# Recognizing a helical face of a Legionella bile acid beta-glucosidase

A tryptophan stands out on the helical surface of this target, a bile acid beta-glucosidase from Legionella, whose sequence here may represent a single domain. Around it, aromatic and aliphatic side chains mingle with charged ones. An 89-residue minibinder meets this surface mainly through its first and third helices.

Target sequence: MYSDELFDHTFNECVNEWNNVIVPYYNNFLDYIKNCDPRSPMISRYIEQGWTHYAYLHRNLAEKIYTELKMVEDELSPQQKARYNELVTYMKDSLTDEKQTFNQIVQARKRQLNNPIPMPIFEEQIESNQIFPDNSIYHCISFE

Starting binder: DEDEEDEVEEIINSILWSARMLLYYSLFDDPDNIKFALEKLDKFEEILEDLEDDDDDGDAIRSALSLIRDDKEFVFRVEKREKERKRRR

Predicted complex (target, then binder):
């Protein structure tokens, strides 16, 4: 059996990274998109860079889950495996929700001057004031 | 009302999202999906390289390419490890 102490440590690290790094980054990035001038010539580059960084964070967590939990899944107790499966299912479900949200963002940006953005895309589940370490990436730039 | 930068943005974001789907389903669901994932990642890389050649503003494309290339390397390592697991059983 995989040690309960090692499993709890690794599992909690994964959950903490999701809750305290990935979710706040995603929510702040969506808030950035909602508040930016959609006609700024720099906005497309900032959006592309933001999604690339989000994909990097997400990929890093998936790699950690694979290397530290999936590769030893046959050694997990039934309780540990149930928690592992719950984490994996949650992350896969979040990608499905992301696709729907992404499509809504694209449509909202195309309609933004004619209609209000129809929804807060996510309620913030965790307050975070420091998600993007380089503030120059996430400023809305107005040029004259 | 069509903007070429909007079309590039949509292509890059679609590729990045699709790459994450491929990772999750090859890593956590069915190892038989690994070969399909590698084929699609090769295609994504080709699309991004074509965009890079024509782009006046390639920093976002280069970042996406770097990510896709890293994804390919990781999925290739997973493929190697799954083949080793099958041989040992």
């Amino acid at each position: 059996m995989y040690s309960d102490e090692l499993f709890d440590h690794t599992f909690n690290e994964c959950v903490n990274e999701w809750n305290n790094v990935i979710v706040p980054y995603y929510n702040n990035f969506l808030d950035y998109i909602k508040n930016c001038d959609p006609r700024s010539p720099m906005i497309s580059r900032y959006i592309e860079q933001g999604w690339t960084h989000y994909a990097y964070l997400h990929r890093n967590l998936a790699e950690k889950i694979y290397t530290e939990l999936k590769m030893v899944e046959d050694e997990l107790s039934p309780q540990q495996k149930a928690r592992y499966n719950e984490l994996v299912t949650y992350m896969k479900d979040s990608l499905t929700d992301e696709k729907q949200t992404f499509n809504q963002i694209v449509q909202a940006r195309k309609r933004q001057l004619n209609n209000p953005i129809p929804m807060p895309i996510f309620e913030e589940q965790i307050e975070s004031n420091q998600i993007f370490p380089d503030n120059s990436i996430y400023h809305c730039i107005s040029f004259e | 009302d069509e903007d070429e930068e909007d079309e590039v943005e949509e292509i890059i974001n679609s590729i990045l999202w699709s790459a994450r789907m491929l990772l999750y389903y090859s890593l956590f669901d069915d190892p038989d999906n690994i070969k399909f994932a590698l084929e699609k990642l090769d295609k994504f890389e080709e699309i991004l390289e074509d965009l890079e050649d024509d782009d006046d503003d390639g920093d976002a494309i280069r970042s996406a390419l770097s990510l896709i290339r890293d994804d390919k390397e990781f999925v290739f390592r997973v493929e190697k490890r799954e083949k080793e697991r099958k041989r040992r059983r």

All structures and effects described here are computed predictions, judged at the interface, and none is measured. Each variant is built on the best design so far and compared with it. Swapped residues always belong to the binder, and the partners they touch belong to the target.

## The surface around the target's His58

The first variant has lysine in place of Tyr24 and leucine in place of Arg81. The tyrosine hydrogen-bonds to the target's His58 and lies against Ala62, Met91, Lys92 and Leu95, while the arginine touches Met71. Predicted affinity decreases sharply, and the starting design stays. Leu81 still meets Met71. Lys24 keeps the bond to His58 and adds one to the Met91 backbone, but loses Ala62 and Lys92. A thin, charged chain is probably a poor substitute for the ring, though the two swaps cannot be separated.

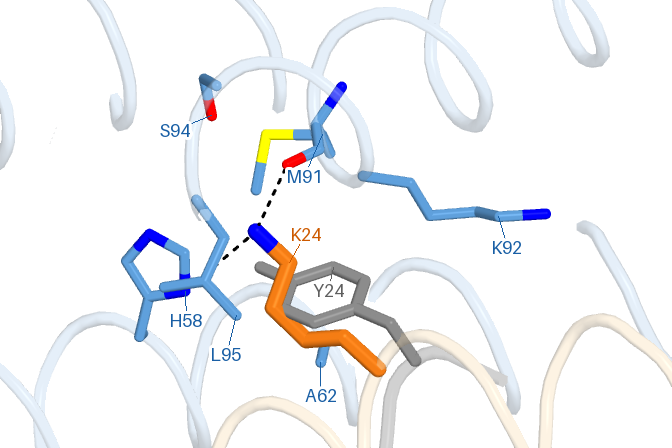
Lysine (orange) replaces binder Tyr24 (gray) among the target's His58, Met91, Lys92 and Leu95 (blue). In every panel, a dashed line is a polar contact in that particular model; the discussion ignores those that don't recur across predictions.

Methionine in place of Arg20 removes a residue that touches the target's Tyr54, Ala55 and Leu95 and forms a salt bridge with Glu98. This swap is predicted to stabilize the complex and is carried forward. Met20 gives up the salt bridge, keeps the other contacts and adds His58. The likely reason is that these largely nonpolar surroundings suit a flexible, uncharged chain better than a charge that must shed water.

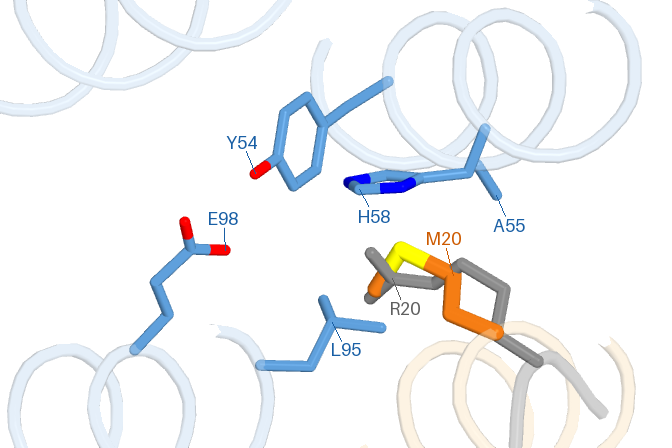
Methionine replaces binder Arg20 near the target's Tyr54, Ala55, His58, Leu95 and Glu98.

Alanine in place of Tyr24 comes with lysine in place of Arg77. The tyrosine now spans the target's His58, Val88, Met91, Lys92 and Leu95, and the arginine pairs with Glu63 close to the like-charged Arg59. The variant ranks lower and is set aside. Lys77 retains the salt bridge and touches Tyr66, whereas Ala24 reaches only Lys92. The space vacated by the ring is the more plausible cause.

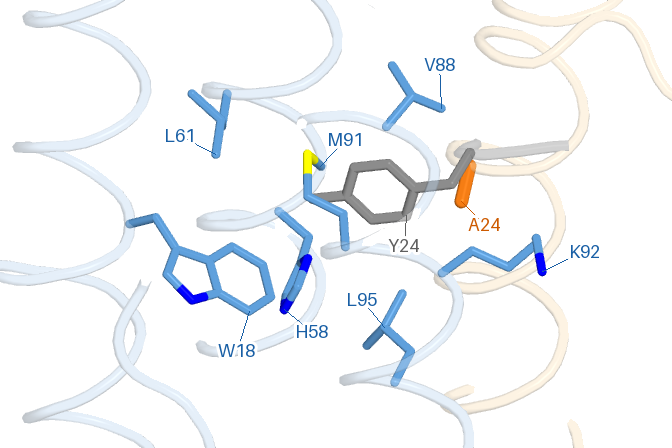
Alanine replaces binder Tyr24 beside the target's His58, Val88, Met91, Lys92 and Leu95.

## The patch at the target's Ala55 and Tyr56

Tyrosine in place of Leu67 enlarges a third-helix residue that rests against the target's Ala55 and Tyr56. The swap is predicted to be tolerated, with no clear gain, so leucine stays. Tyr67 keeps both contacts and hydrogen-bonds to the Ala55 backbone. That bond may merely replace one to water.

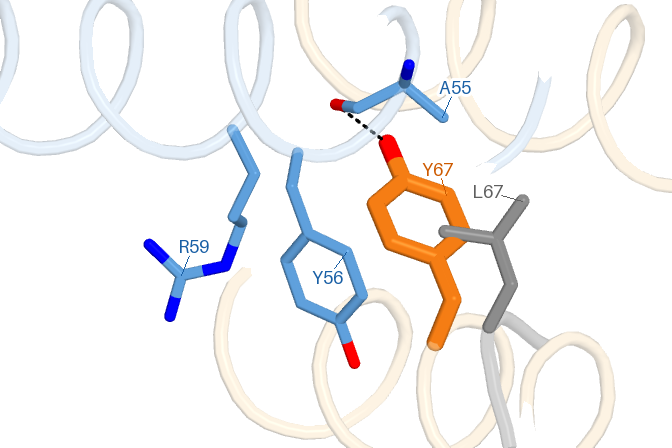
Tyrosine replaces binder Leu67 next to the target's Ala55, Tyr56 and Arg59.

Phenylalanine in place of the same Leu67 is paired with glutamate in place of Asp57, a loop residue with no lasting partner. Predicted affinity is essentially unchanged, and neither swap is kept. Glu57 also finds no partner, while Phe67 holds Ala55 and Tyr56, adds Arg59 and makes a backbone hydrogen bond with Tyr56. The patch appears to have room for a ring but to be adequately covered by leucine.

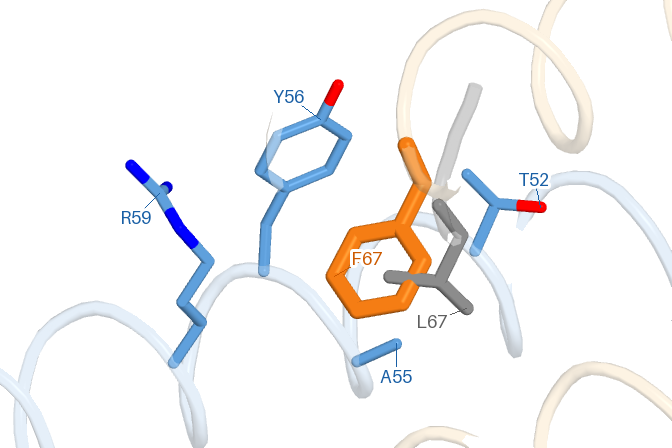
Phenylalanine replaces binder Leu67 near the target's Thr52, Ala55, Tyr56 and Arg59.

## Around the target's Trp51 and Phe102

Leucine in place of Asp6 and phenylalanine in place of Asn13 alter the early turns of the first helix. The aspartate has no stable contact, and the asparagine touches the target's Phe102. Together the swaps are predicted to be advantageous, and both are carried forward. Leu6 lies along Arg109, Lys110 and Leu113, and Phe13 meets Trp51, Lys99 and Phe102. Either may help by burying nonpolar surface, which includes the hydrocarbon stems of lysine and arginine.

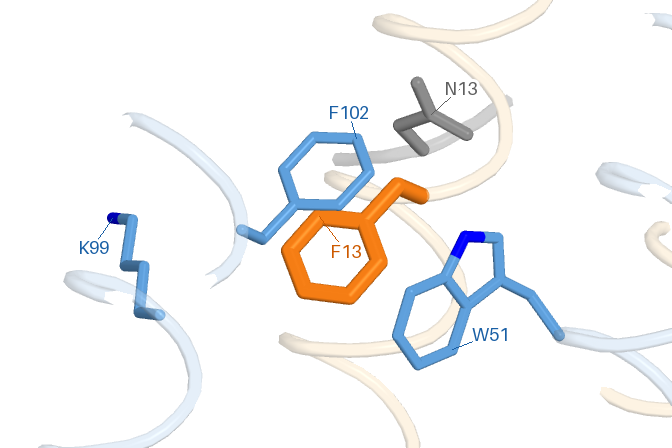
Phenylalanine replaces binder Asn13 among the target's Trp51, Lys99 and Phe102.

Methionine in place of Phe13 takes the new ring away from the target's Trp51, Lys99 and Phe102. The variant ranks about level, and phenylalanine remains. Met13 keeps Trp51 and trades the others for Ile105 and Val106, suggesting that an aromatic ring is not essential if nonpolar bulk is preserved.

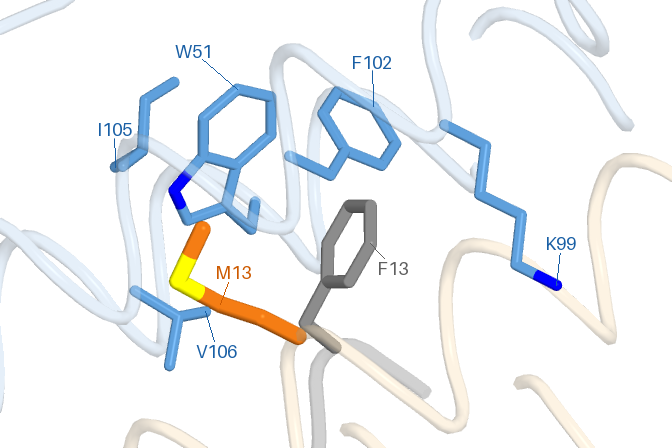
Methionine replaces binder Phe13 near the target's Trp51, Lys99, Phe102, Ile105 and Val106.

Another variant has alanine in place of Glu9 and lysine in place of Leu16. The glutamate hydrogen-bonds to the target's Ser44, touches Ile47 and Glu48, and pairs with Arg109. The leucine covers Trp51, Thr52 and Ala55. This combination is predicted to destabilize the complex and is dropped. Ala9 only grazes Glu48 and Phe102, while Lys16 exchanges its packing for a salt bridge with Glu48 and a hydrogen bond to Thr52. These new bonds apparently cannot repay what is lost at the two positions.

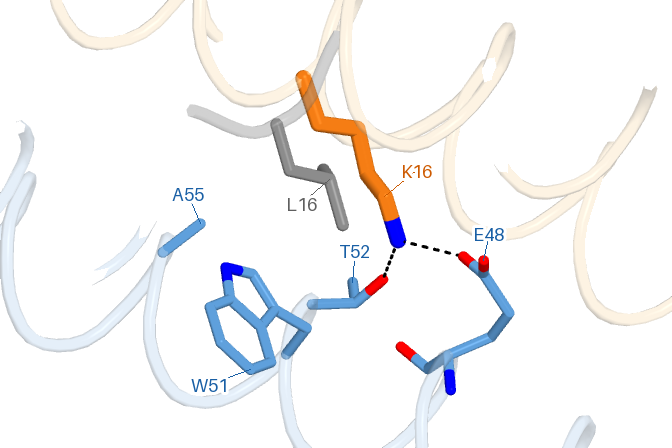
Lysine replaces binder Leu16 beside the target's Glu48, Trp51, Thr52 and Ala55.

## Along the binder's first helix

Leucine in place of Glu10 accompanies alanine in place of Leu27. The glutamate touches the target's Val106 and pairs with Lys110. Leu27 nestles among Ala62, Ile65, Tyr66 and Val88, with a backbone hydrogen bond to Tyr84. Predicted affinity decreases, so the best design so far stands. Leu10 keeps only Val106, and Ala27 only Tyr66. The emptied hydrophobic niche, the missing salt bridge or both could be responsible.

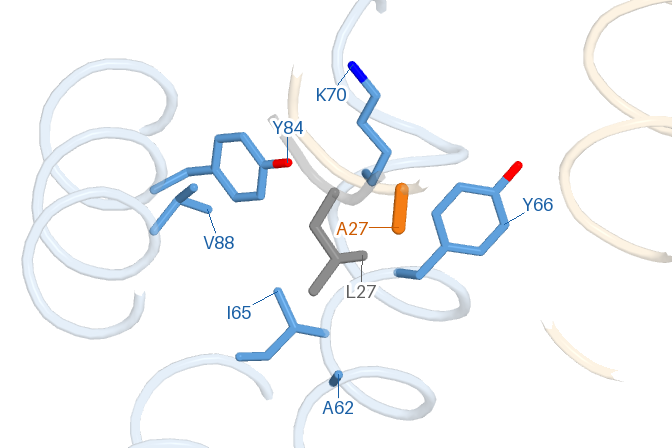
Alanine replaces binder Leu27 among the target's Ala62, Ile65, Tyr66, Tyr84 and Val88.

Glutamate in place of Asp3 lengthens a residue that just brushes the target's Lys110. The ranking hardly moves, and aspartate stays. Glu3 makes equally faint contact with Asn114, as might be expected at an exposed helix end.

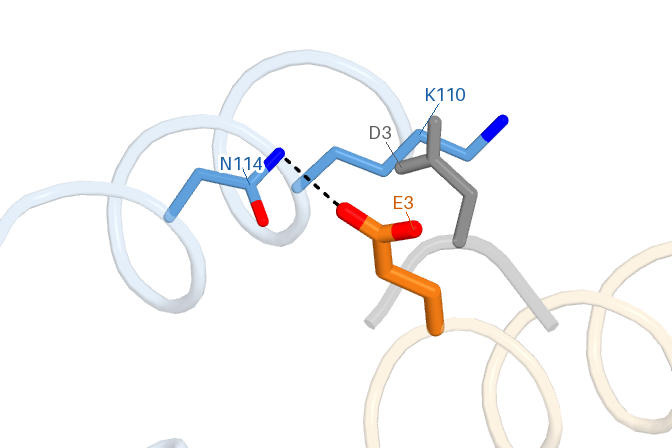
Glutamate replaces binder Asp3 near the target's Lys110 and Asn114.

Arginine in place of Met21 is combined with histidine in place of Asp70. The methionine touches the target's Lys92 and Leu95, and the aspartate hydrogen-bonds to Tyr56. The pair is predicted to be neutral and is not adopted. Arg21 still lies against Leu95, and His70 bonds to Glu63 instead. Position 21 is probably open enough for a long side chain to leave its charge in water.

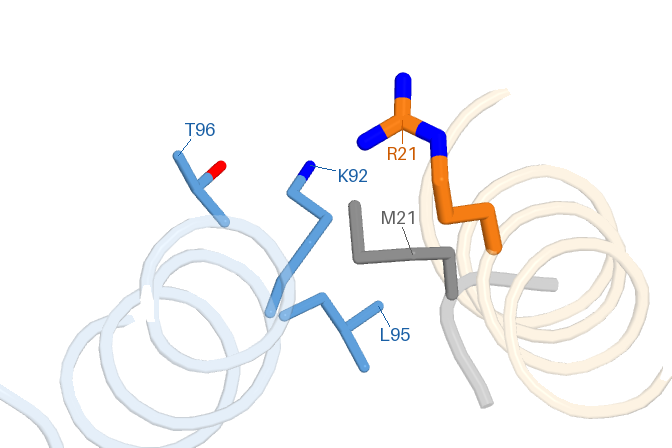
Arginine replaces binder Met21 beside the target's Lys92, Leu95 and Thr96.

## The borders of the interface

Leucine in place of Phe28 and asparagine in place of Ala60 act at opposite ends of the site. The phenylalanine contacts the target's Asn85 and Val88, and the alanine contacts Glu48. This variant ranks higher and becomes the best design so far. Leu28 sits against Val88 and Lys92, while Asn60 hydrogen-bonds to Glu48, Gln49 and the Arg45 backbone. An amide, able to both donate and accept hydrogen bonds, plausibly suits that polar corner, but the leucine may also contribute.

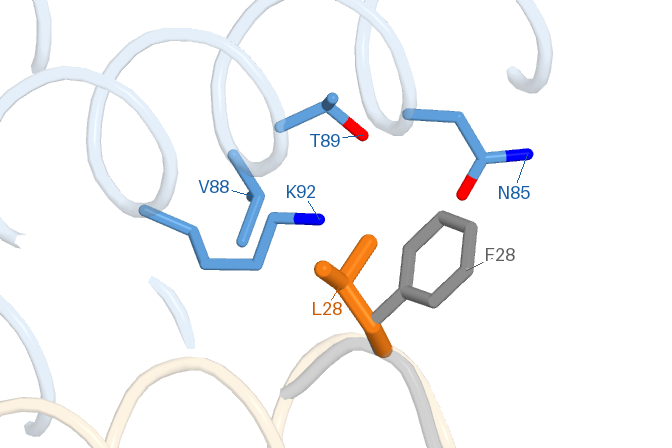
Leucine replaces binder Phe28 near the target's Asn85, Val88, Thr89 and Lys92.

Isoleucine in place of Glu2 comes with alanine in place of Val78. The glutamate skims the target's Asn114, and the valine touches Tyr66 and Lys70. Predicted affinity holds steady, and neither swap is retained. Ile2 finds Leu113, and Ala78 keeps Tyr66 alone. Both positions may matter little, or a gain and a loss may cancel.

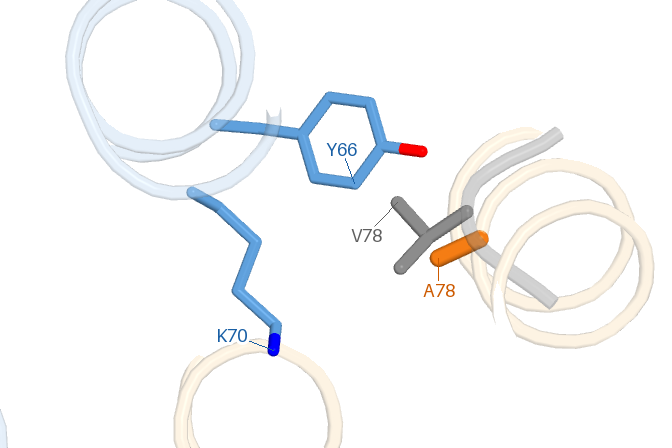
Alanine replaces binder Val78 beside the target's Tyr66 and Lys70.

## Facing the target's Leu95 and Val106

Tyrosine in place of Glu10 is joined by proline in place of Met21. The glutamate meets the target's Val106 and Lys110, and the methionine now touches Leu95 and Thr96. The result is predicted to be severely damaging and is discarded. The binder shifts on the target, with Tyr10 keeping Val106 but losing the salt bridge, and Pro21 meeting His58 and Leu95. Proline cannot donate a helical backbone hydrogen bond, so distortion of the helix is a likely cause, though the tyrosine may share the blame.

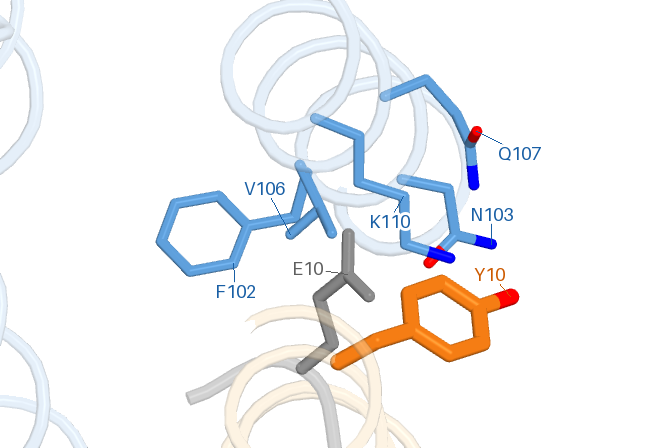
Tyrosine replaces binder Glu10 near the target's Phe102, Val106 and Lys110.

Phenylalanine in place of Trp17 is paired with lysine in place of Met21, the neighbor of the target's Leu95 and Thr96. The tryptophan touches Leu95 and Lys99 and hydrogen-bonds to the Leu95 backbone. These swaps are predicted to be tolerated, without an advantage that would carry them forward. Phe17 preserves the packing but not the bond, while Lys21 touches Leu95 and bonds to Thr96. The tryptophan's bond seems dispensable, unless the lysine's compensates for it.

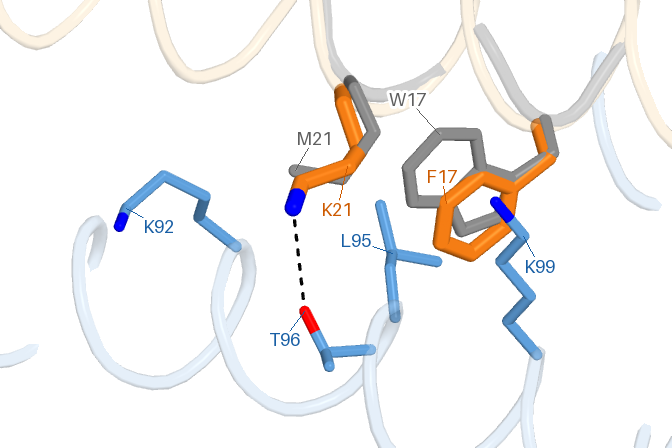
Phenylalanine and lysine replace binder Trp17 and Met21 near the target's Lys92, Leu95, Thr96 and Lys99.

## From the target's Arg45 to its Asp74

Glutamate in place of Asp56 extends a loop residue that scarcely reaches the target's Arg45. The variant ranks about the same, so aspartate remains. Glu56 does lie against Arg45 and form a salt bridge, but an exposed ion pair on a loop probably gains little over hydration.

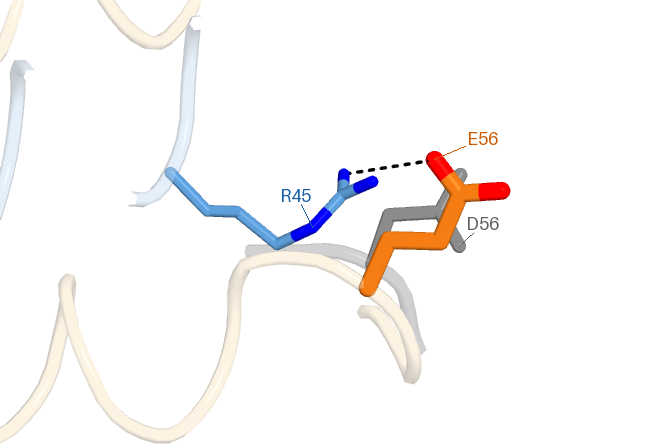
Glutamate replaces binder Asp56 opposite the target's Arg45.

Arginine in place of Tyr24 comes with lysine in place of Arg85. The tyrosine occupies its pocket between the target's His58, Val88, Met91, Lys92 and Leu95, and Arg85 forms salt bridges with Glu73 and Asp74. The complex is predicted to be strongly destabilized, and both swaps are rejected. Arg24 leaves the pocket for Arg59 and Ala62, and Lys85 keeps only Glu73. As with lysine and alanine at position 24, losing the ring's broad contact is the likeliest explanation, although each of those variants also carries a second swap.

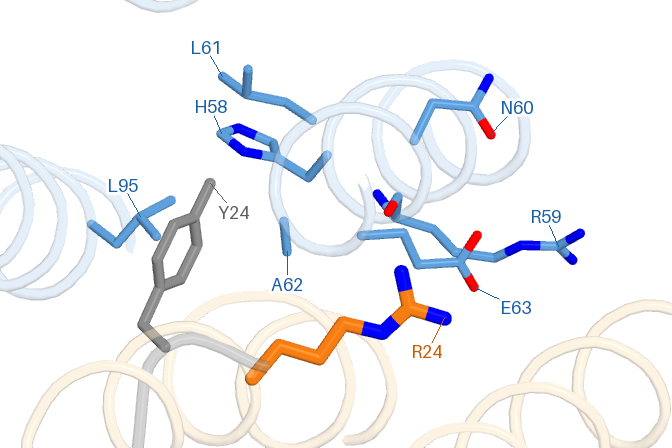
Arginine replaces binder Tyr24 near the target's His58, Arg59, Ala62 and Leu95.

## What the site asks of a binder

The best design overall carries Leu6, Phe13, Met20, Leu28 and Asn60. It ranks far higher than the start, and its interface is predicted with confidence.

Final binder: DEDEELEVEEIIFSILWSAMMLLYYSLLDDPDNIKFALEKLDKFEEILEDLEDDDDDGDNIRSALSLIRDDKEFVFRVEKREKERKRRR

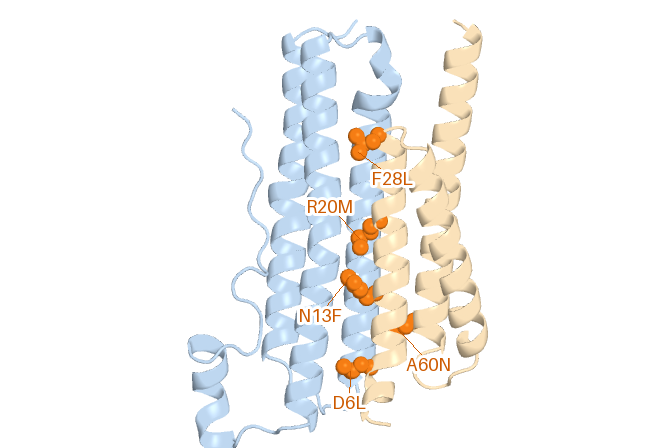
The final complex shows the target in pale blue and the binder in pale orange, with side chains that differ from the start as orange spheres.

The predictions favor an unbroken first helix with a largely nonpolar face. That means phenylalanine or methionine at binder position 13 and leucine at 16 against the target's Trp51, a ring at 17, methionine at 20 and tyrosine at 24 around its Leu95 and His58, and leucine at 27 by its Ile65 and Tyr66. Leucines at 6 and 28 extend this face. Only the preference for methionine over arginine at 20 is isolated as a gain, since the other gains and the losses come from paired swaps.

At the borders, the favored design matches polar groups: binder Glu9 and Glu10 face the target's Arg109 and Lys110, binder Asn60 faces its Glu48 and Gln49, and binder Arg85 faces its Glu73 and Asp74. Position 67 accepts leucine or a ring, position 21 accepts long charged chains, and the swaps at 2, 3, 56, 57, 70 and 78 show little effect. The predictions argue against shrinking residues 24 or 27, putting a positive charge at 16, 20 or 24, removing the glutamates at 9 and 10, and placing proline within the first helix.